Student: A tyrosine on a helix stands out among the arginines of this site on a gammaproteobacterial decarboxylase. The target reads: MPFFIFKVRADQTLEFLDEEEKYKPAREKVRTLRAAHQEEDGATYRMVHAKTIGQGETLLAPSNNDDRIIGDD

The starting antibody Fv reads: VH: EVQLVQSGAEVKKPGSSVKVSCKASGGSFRNYAYSWVRQAPGQGLEWMGVIFLSFDLEDYAQKFQGRVTITADESTSTAYMELSSLRSEDTAVYYCARGLSEYLEDGLGYWGQGTLVTVSS VL: NFMLTQPHSVSESPGKTVTISCTRSSGSIRNNYVQWYQQRPGSAPTTVIYRNSNRPSGVPDRFSGSIDSSSNSASLTISGLKTEDEADYYCQSLGDDLDTWVFGGGTKLTVL

This is the structural model for those sequences.
């Protein structure tokens, strides 16, 4: 599963930006994006480990999503 | 339900090592990050490091780099933390904790009961 | 790389509302989620808030979390205080470098 990198806007909409195969390269890309953008527009940058971009969007959704994040019994 | 059961209390001499176990049950083992957090008597919580089973990697707090090793055995659903070159200031309760997700930034969801490690001469 | 500063103690009466602050020393509070943990005396911590404002299953809705960009801080608010809420509370967040995981110093809540 790759890591998908998203811009998370102030209104919680997502923009897919990039992907990486490994955790540390993905983390470095997010770090670089955050350093280059000081959130003056209220946006931030996140990564998610997922099978597809669509799954990644579901996992980053702002709602209380208990599927695989919390209470996974 | 998710449960984390840790090994029992230990008394150690300065310069020795300790290895604490944390057996997870009641959920998927591989889909979560497992962190170790310690608490010295009367003090706050201090993060030591994490193992990401889904990503096959470990990451450690700078303070503990070179002294701590975090491992896991998937066949027994058990995480381990080994701290070497012990000194008296390492006396603390050591907690294992399962992340709320496989992502470090989501924090910790379930905590073990804690393991008291006492380092005395 | 950064600190999370909490008041050492707060107190309030049963039935009232208390707010515990968590101020980030560098980097924006918005960049990384804030979690809150409750630790009752003699017990392991439990999670009461994750991702700034979400409650894990089983946590009462009288616990709420928020962040404030202008003060660069997070807040845990507990309404309808009960004596069982008497505990230490820790905030936690991640550094912008994704390498630094920090707990606040903790706040002792006393319910008078």
């Amino acid at each position: 599963m790759p890591f998908f990198i998203f811009k998370v806007r102030a209104d919680q909409t997502l923009e897919f930006l990039d992907e990486e195969e490994k955790y540390k390269p993905a983390r470095e890309k997010v770090r670089t994006l955050r350093a280059a953008h000081q959130e003056e527009d209220g946006a931030t940058y996140r990564m998610v480990h997922a099978k597809t971009i669509g799954q990644g969007e579901t996992l980053l959704a702002p709602s209380n999503n208990d599927d695989r994040i919390i209470g996974d019994d | 339900e998710v449960q984390l059961v840790q090994s029992g209390a230990e008394v150690k001499k300065p310069g020795s090592s300790v290895k604490v176990s944390c057996k997870a049950s009641g959920g998927s083992f591989r889909n979560y990050a497992y962190s170790w957090v310690r608490q010295a008597p009367g003090q706050g919580l201090e993060w030591m490091g994490v193992i990401f089973l889904s990503f096959d990697l470990e990451d450690y707090a700078q303070k503990f780099q070179g002294r701590v090793t975090i491992t896991a055995d998937e066949s027994t659903s058990t995480a381990y933390m080994e701290l070497s070159s012990l000194r008296s200031e390492d006396t603390a309760v050591y907690y294992c904790a399962r992340g709320l997700s496989e992502y470090l930034e989501d924090g910790l969801g379930y905590w073990g009961q804690g393991t008291l490690v006492t380092v005395s001469s | 790389n950064f600190m999370l500063t909490q008041p050492h103690s707060v107190s309030e009466s049963p039935g009232k509302t208390v707010t515990i602050s968590c101020t980030r020393s560098s980097g924006s509070i918005r960049n990384n989620y804030v979690q809150w943990y409750q630790q009752r005396p003699g017990s392991a911590p439990t999670t009461v808030i994750y991702r700034n404002s979400n409650r894990p299953s089983g946590v009462p809705d009288r616990f709420s979390g928020s962040i404030d960009s202008s003060s660069n801080s997070a807040s845990l608010t507990i309404s309808g205080l009960k004596t069982e809420d008497e505990a230490d509370y820790y905030c936690q967040s991640l550094g912008d470098d994704l390498d630094t995981w920090v707990f606040g110093g903790g706040t002792k809540l006393t319910v008078l």

How should I read the swaps?

Tutor: Every structure and outcome here is computed, and none is measured. Numbering is sequential along each chain. Antibody residues are marked heavy-chain or light-chain; the rest are the target's. Each candidate is built on the current lead, initially the starting design.

Student: What does heavy-chain Y110→L do?

Tutor: This CDR-H3 tyrosine only grazes G71. The candidate scores level with the start, which stays. Leucine finds no lasting partner, and two antibody residues lose their packing on I70. Position 110 seems peripheral.

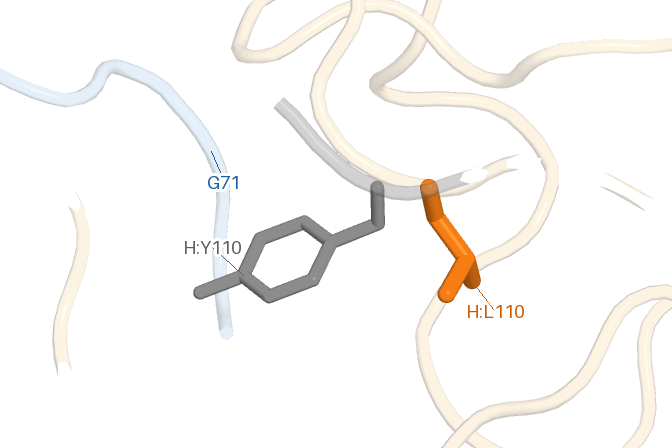
Heavy-chain Y110→L near G71, with the old side chain gray, the new one orange and target residues blue. Only one of the repeated predictions is pictured each time, with dashes for its possible hydrogen bonds; the text follows the consensus of the predictions, so the two can differ.

Student: And heavy-chain N31→D / light-chain D99→R?

Tutor: The asparagine has no stable contact; the CDR-L3 aspartate forms a salt bridge with R27. The pair scores far above the start and becomes the current lead. The new aspartate stays unengaged, and the arginine sits near the like-charged R27, so local contacts don't explain it. Elsewhere, some contacts go, while heavy-chain L104 gains Y23 and backbone hydrogen bonds form with K24 and R46. Neither swap can be credited alone.

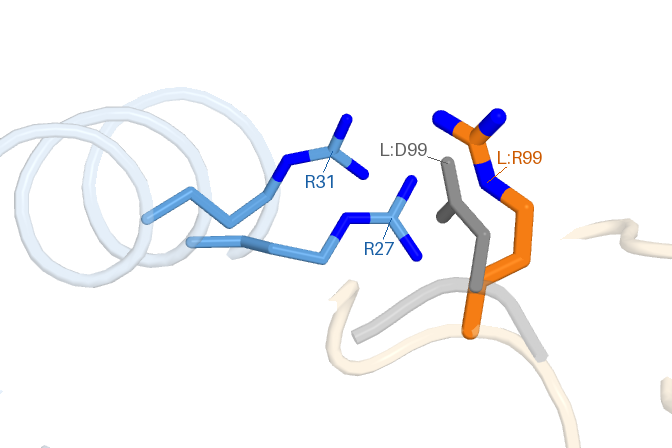
Light-chain D99→R beside R27 and R31.

Student: What about light-chain R51→W?

Tutor: This CDR-L2 arginine bonds to the L59 backbone, pairs with D66 and lies against R68 despite their shared charge. The swap is computed to be strongly unfavorable. No reliable pose emerges; tryptophan probably cannot replace those polar links.

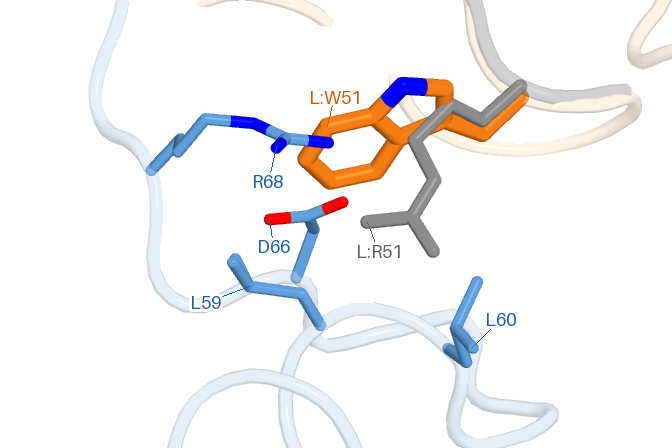
Light-chain R51→W, overlaid on the earlier pose, near L59, D66 and R68.

Student: How does light-chain N31→F fare?

Tutor: This CDR-L1 asparagine hydrogen-bonds to T44 and, through its backbone, to R34. The modelled interaction gets much weaker. Phenylalanine rests against E39 and T44, and light-chain D96 loses its salt bridge to R34. Packing seems a poor substitute for hydrogen bonding here.

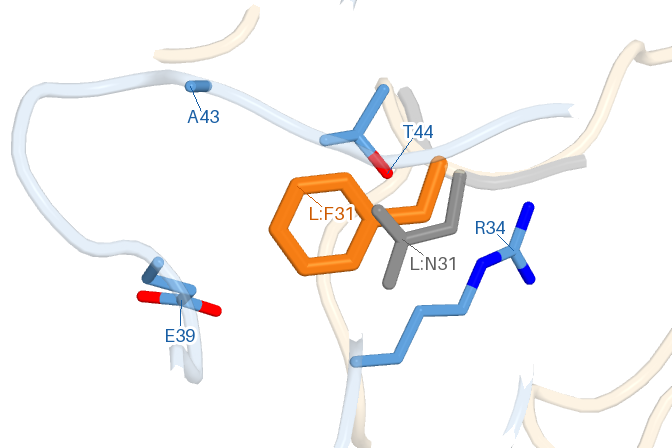
Light-chain N31→F among R34, E39 and T44.

Student: And light-chain L98→W?

Tutor: This CDR-L3 leucine nestles against R27 and V30 on the helix, its backbone bonding to R27. The candidate scores far below the current lead. It cannot be placed confidently, perhaps because tryptophan is too bulky.

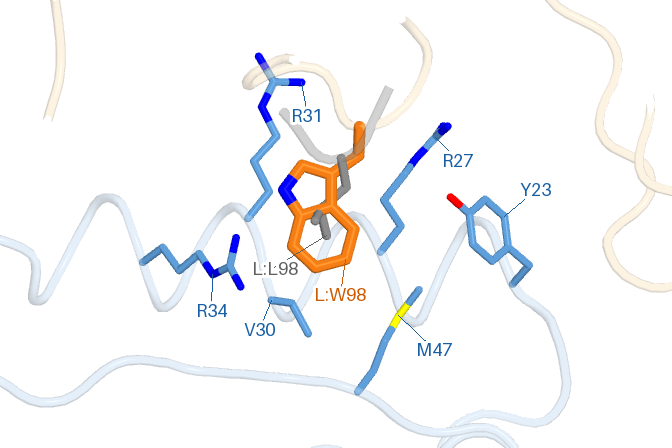
Light-chain L98→W near R27, V30 and R34.

Student: What happens with heavy-chain F55→S?

Tutor: The CDR-H2 ring sits against F3, Y23 and H49. The prediction is essentially unchanged, so the current lead stays. Serine still touches F3, and its backbone bonds to that of Y23. Its neighbours pick up K22 and H49, which may offset the missing ring and other lost contacts.

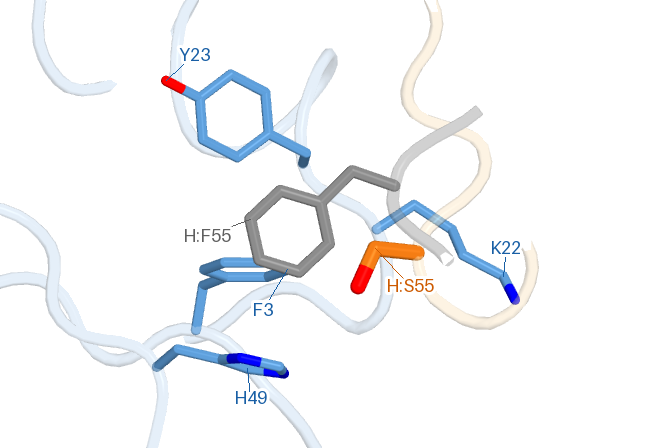
Heavy-chain F55→S beside F3, Y23 and H49.

Student: What about light-chain N54→P / L98→F?

Tutor: The asparagine skims S63, N64 and N65; the leucine meets R27 and V30. The pair comes out behind in the prediction. Proline brushes D66 and R68, phenylalanine adds R34 and M47, and light-chain N32 loses its bond to R34. A ring may again crowd the helix, though proline could share the blame.

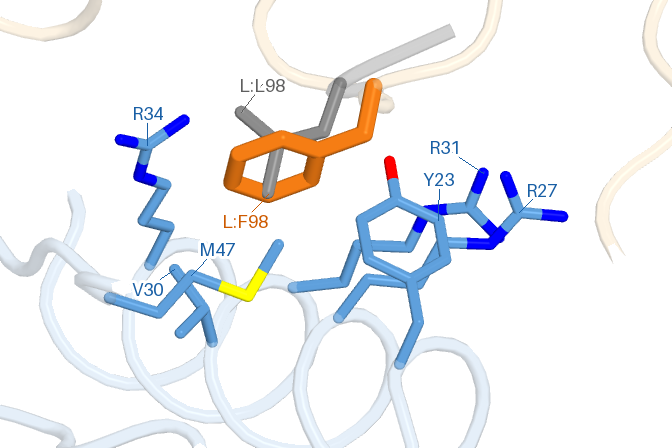
Light-chain L98→F among R27, V30, R34 and M47.

Student: And light-chain D96→Y / L98→W?

Tutor: The aspartate forms a salt bridge with R34, along the helix from the leucine's R27 and V30. This is computed to be very unfavorable, with no dependable pose. Tryptophan already does that alone, so the cost of removing the charge is unknown.

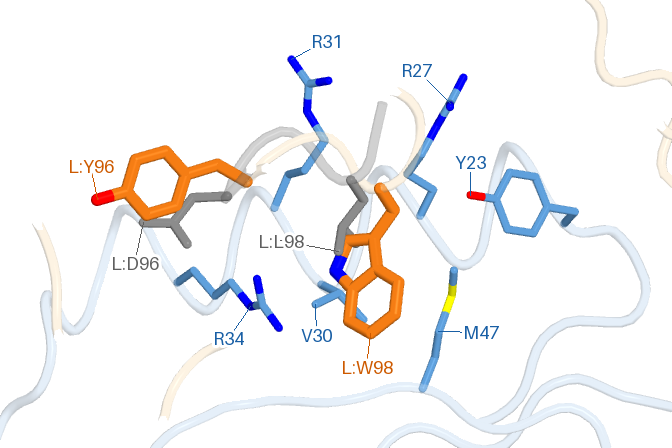
Light-chain D96→Y / L98→W, overlaid on the earlier pose, near R27, V30 and R34.

Student: What does light-chain R51→D do?

Tutor: The arginine engages L59, D66 and R68. The candidate scores below the current lead. Aspartate makes salt bridges with R46 and R68, but the L59 and D66 links go, as does light-chain R30's backbone bond to R46. Matching nearby charges apparently doesn't replace arginine's reach and hydrogen-bond donors.

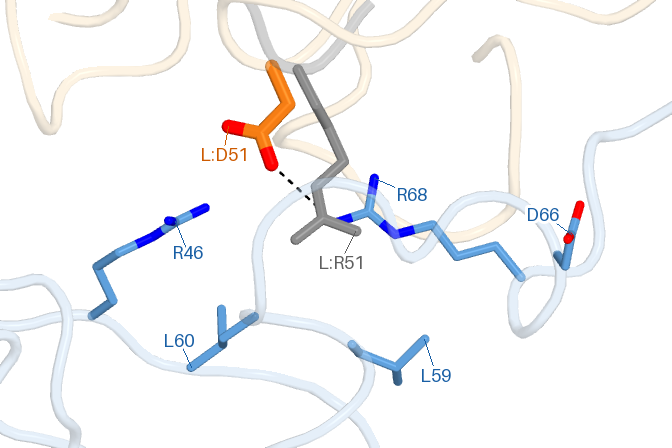
Light-chain R51→D among R46, L59, D66 and R68.

Student: How about light-chain R30→E / D97→P?

Tutor: The arginine bonds to the G42 backbone and, through its own backbone, to R46; the aspartate's backbone bonds to R31. The pair comes out far behind in the prediction, without a trustworthy pose. Glutamate cannot donate arginine's hydrogen bonds, and proline may distort the loop; either could be responsible.

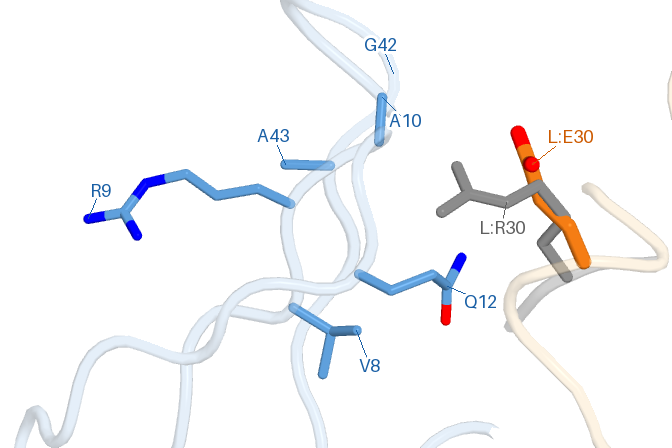
Light-chain R30→E, overlaid on the earlier pose, near R9, Q12 and G42.

Student: And light-chain N32→I?

Tutor: The asparagine hydrogen-bonds to R34. The modelled interaction gets far weaker, and the pose is uncertain. Other candidates lose that bond more cheaply, so isoleucine's branched, nonpolar shape may be the problem.

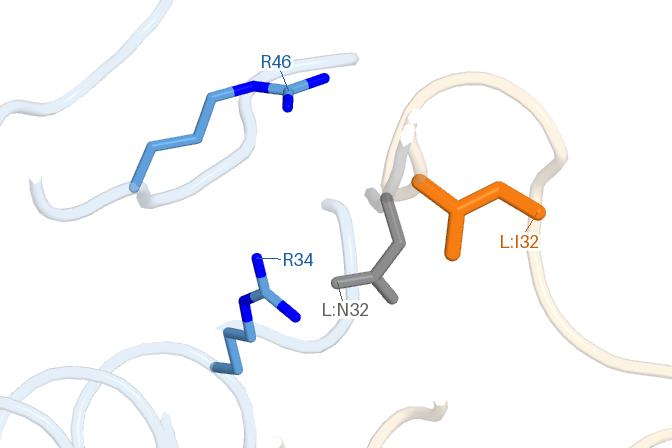
Light-chain N32→I, overlaid on the earlier pose, beside R34 and R46.

Student: What about light-chain Y33→F?

Tutor: This CDR-L1 tyrosine lies against R46. The swap is computed to be favorable and joins the current lead. Phenylalanine keeps that packing, suggesting the hydroxyl is dispensable. Heavy-chain D56 gains a salt bridge with K24, heavy-chain S101 meets I70, and heavy-chain Y103 meets M1. These may outweigh the hydrogen bonds lost at R34 and L59.

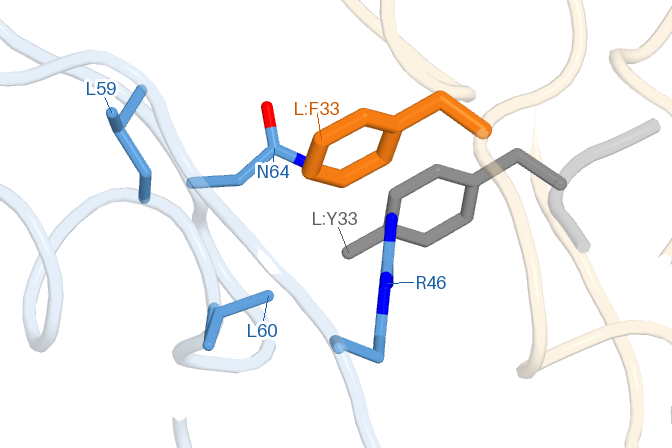
Light-chain Y33→F near R46, L59 and L60.

Student: And heavy-chain S101→D / light-chain Y50→F?

Tutor: Both original residues touch I70 in the target's tail. The pair scores below the current lead. Neither replacement holds a steady contact. A charge may suit that nonpolar side chain poorly, but the swaps aren't separated.

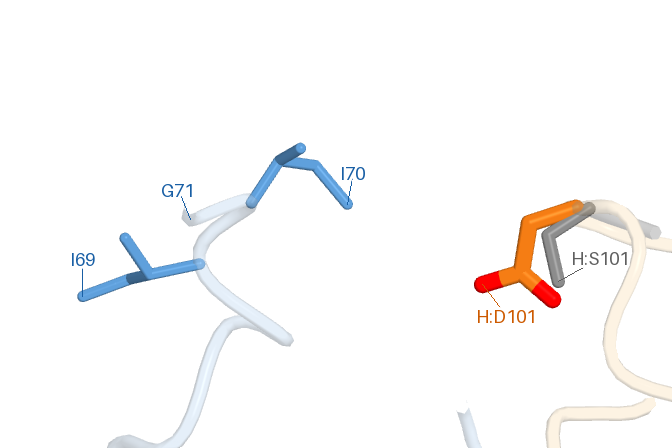
Heavy-chain S101→D beside I69, I70 and G71.

Student: How does heavy-chain L100→Y fare?

Tutor: This CDR-H3 leucine also leans on I70. The modelled interaction gets much weaker. Tyrosine finds no stable partner, the pose moves, and heavy-chain Y103 loses M1 and R68. The larger ring probably doesn't fit.

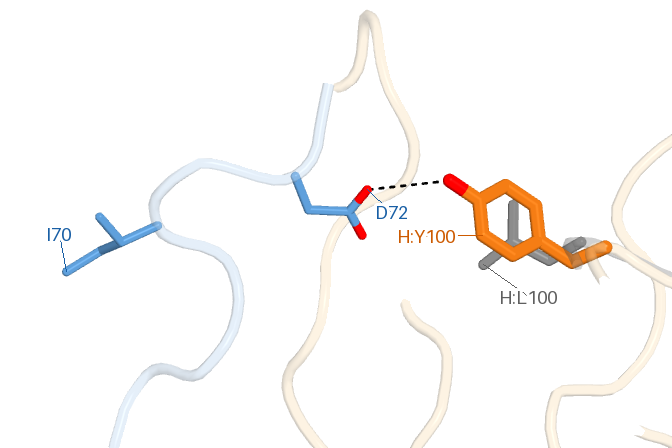
Heavy-chain L100→Y near I70 and D72.

Student: What happens with light-chain R51→L / D97→N?

Tutor: The arginine now rests on L59 and hydrogen-bonds with N64; the aspartate's backbone still bonds to R31. The pair scores far below the current lead and has no credible pose. Leucine's lack of polar groups is a plausible cause, though the asparagine may contribute.

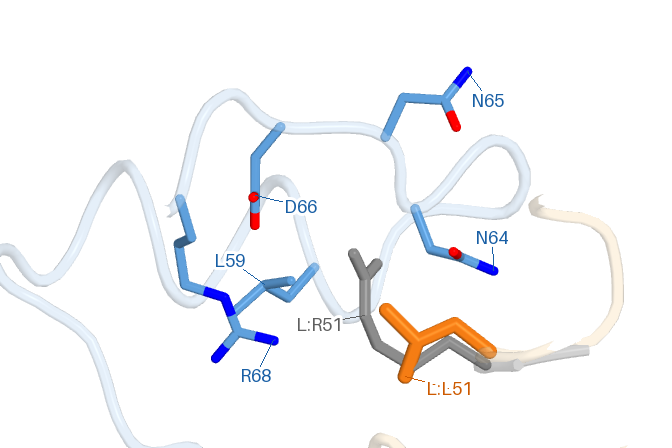
Light-chain R51→L, overlaid on the earlier pose, near L59, N64 and R68.

Student: And light-chain F33→A / R99→T?

Tutor: The ring covers R46, and the arginine lies along R27. The candidate comes out far behind in the prediction. Threonine hydrogen-bonds to R27 and R31, but alanine scarcely reaches R46, the antibody shifts, and the K24 salt bridge goes. Lost packing at either position could explain it.

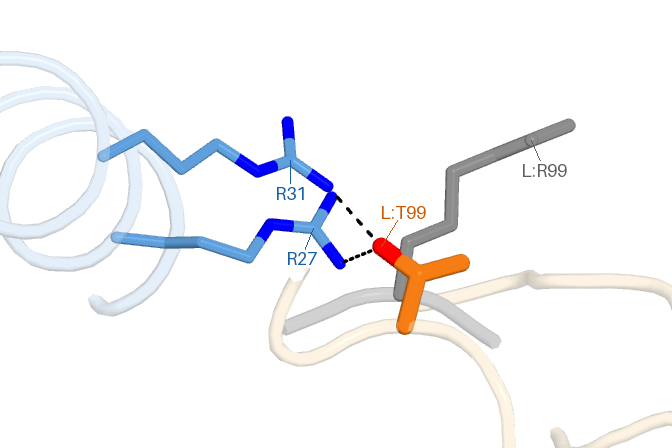
Light-chain R99→T beside R27 and R31.

Student: Which design is best overall?

Tutor: The one carrying heavy-chain N31→D / light-chain D99→R / light-chain Y33→F. It scores far above the start, with moderate confidence in its predicted interface: VH: EVQLVQSGAEVKKPGSSVKVSCKASGGSFRDYAYSWVRQAPGQGLEWMGVIFLSFDLEDYAQKFQGRVTITADESTSTAYMELSSLRSEDTAVYYCARGLSEYLEDGLGYWGQGTLVTVSS VL: NFMLTQPHSVSESPGKTVTISCTRSSGSIRNNFVQWYQQRPGSAPTTVIYRNSNRPSGVPDRFSGSIDSSSNSASLTISGLKTEDEADYYCQSLGDDLRTWVFGGGTKLTVL

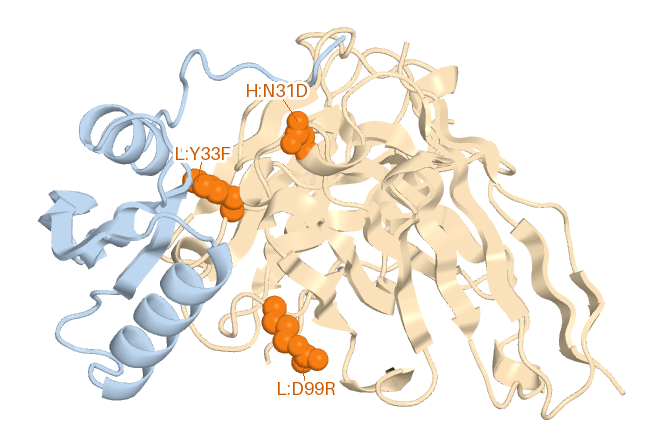
The final complex, with the target pale blue, the antibody pale orange and side chains changed from the start as orange spheres.

Student: So what does this target want?

Tutor: The predictions favor leucines at light-chain 98, against R27 and V30, and heavy-chain 100, against I70, plus phenylalanine at light-chain 33, over R46. They favor asparagines at light-chain 31 and 32, near T44 and R34, and arginine at light-chain 51, reaching L59 and N64.

Acidic partners meet the target's basic residues: heavy-chain D56 with K24, heavy-chain D59 with R27, heavy-chain E105 and D106 with R68, and light-chain D96 with R34. Yet charge matching alone misleads, since the favored design puts light-chain R99 against R27. Heavy-chain 55 tolerates serine, and heavy-chain 110 leucine. The predictions argue against replacing the two key leucines with rings, making those asparagines nonpolar, or giving up light-chain R51.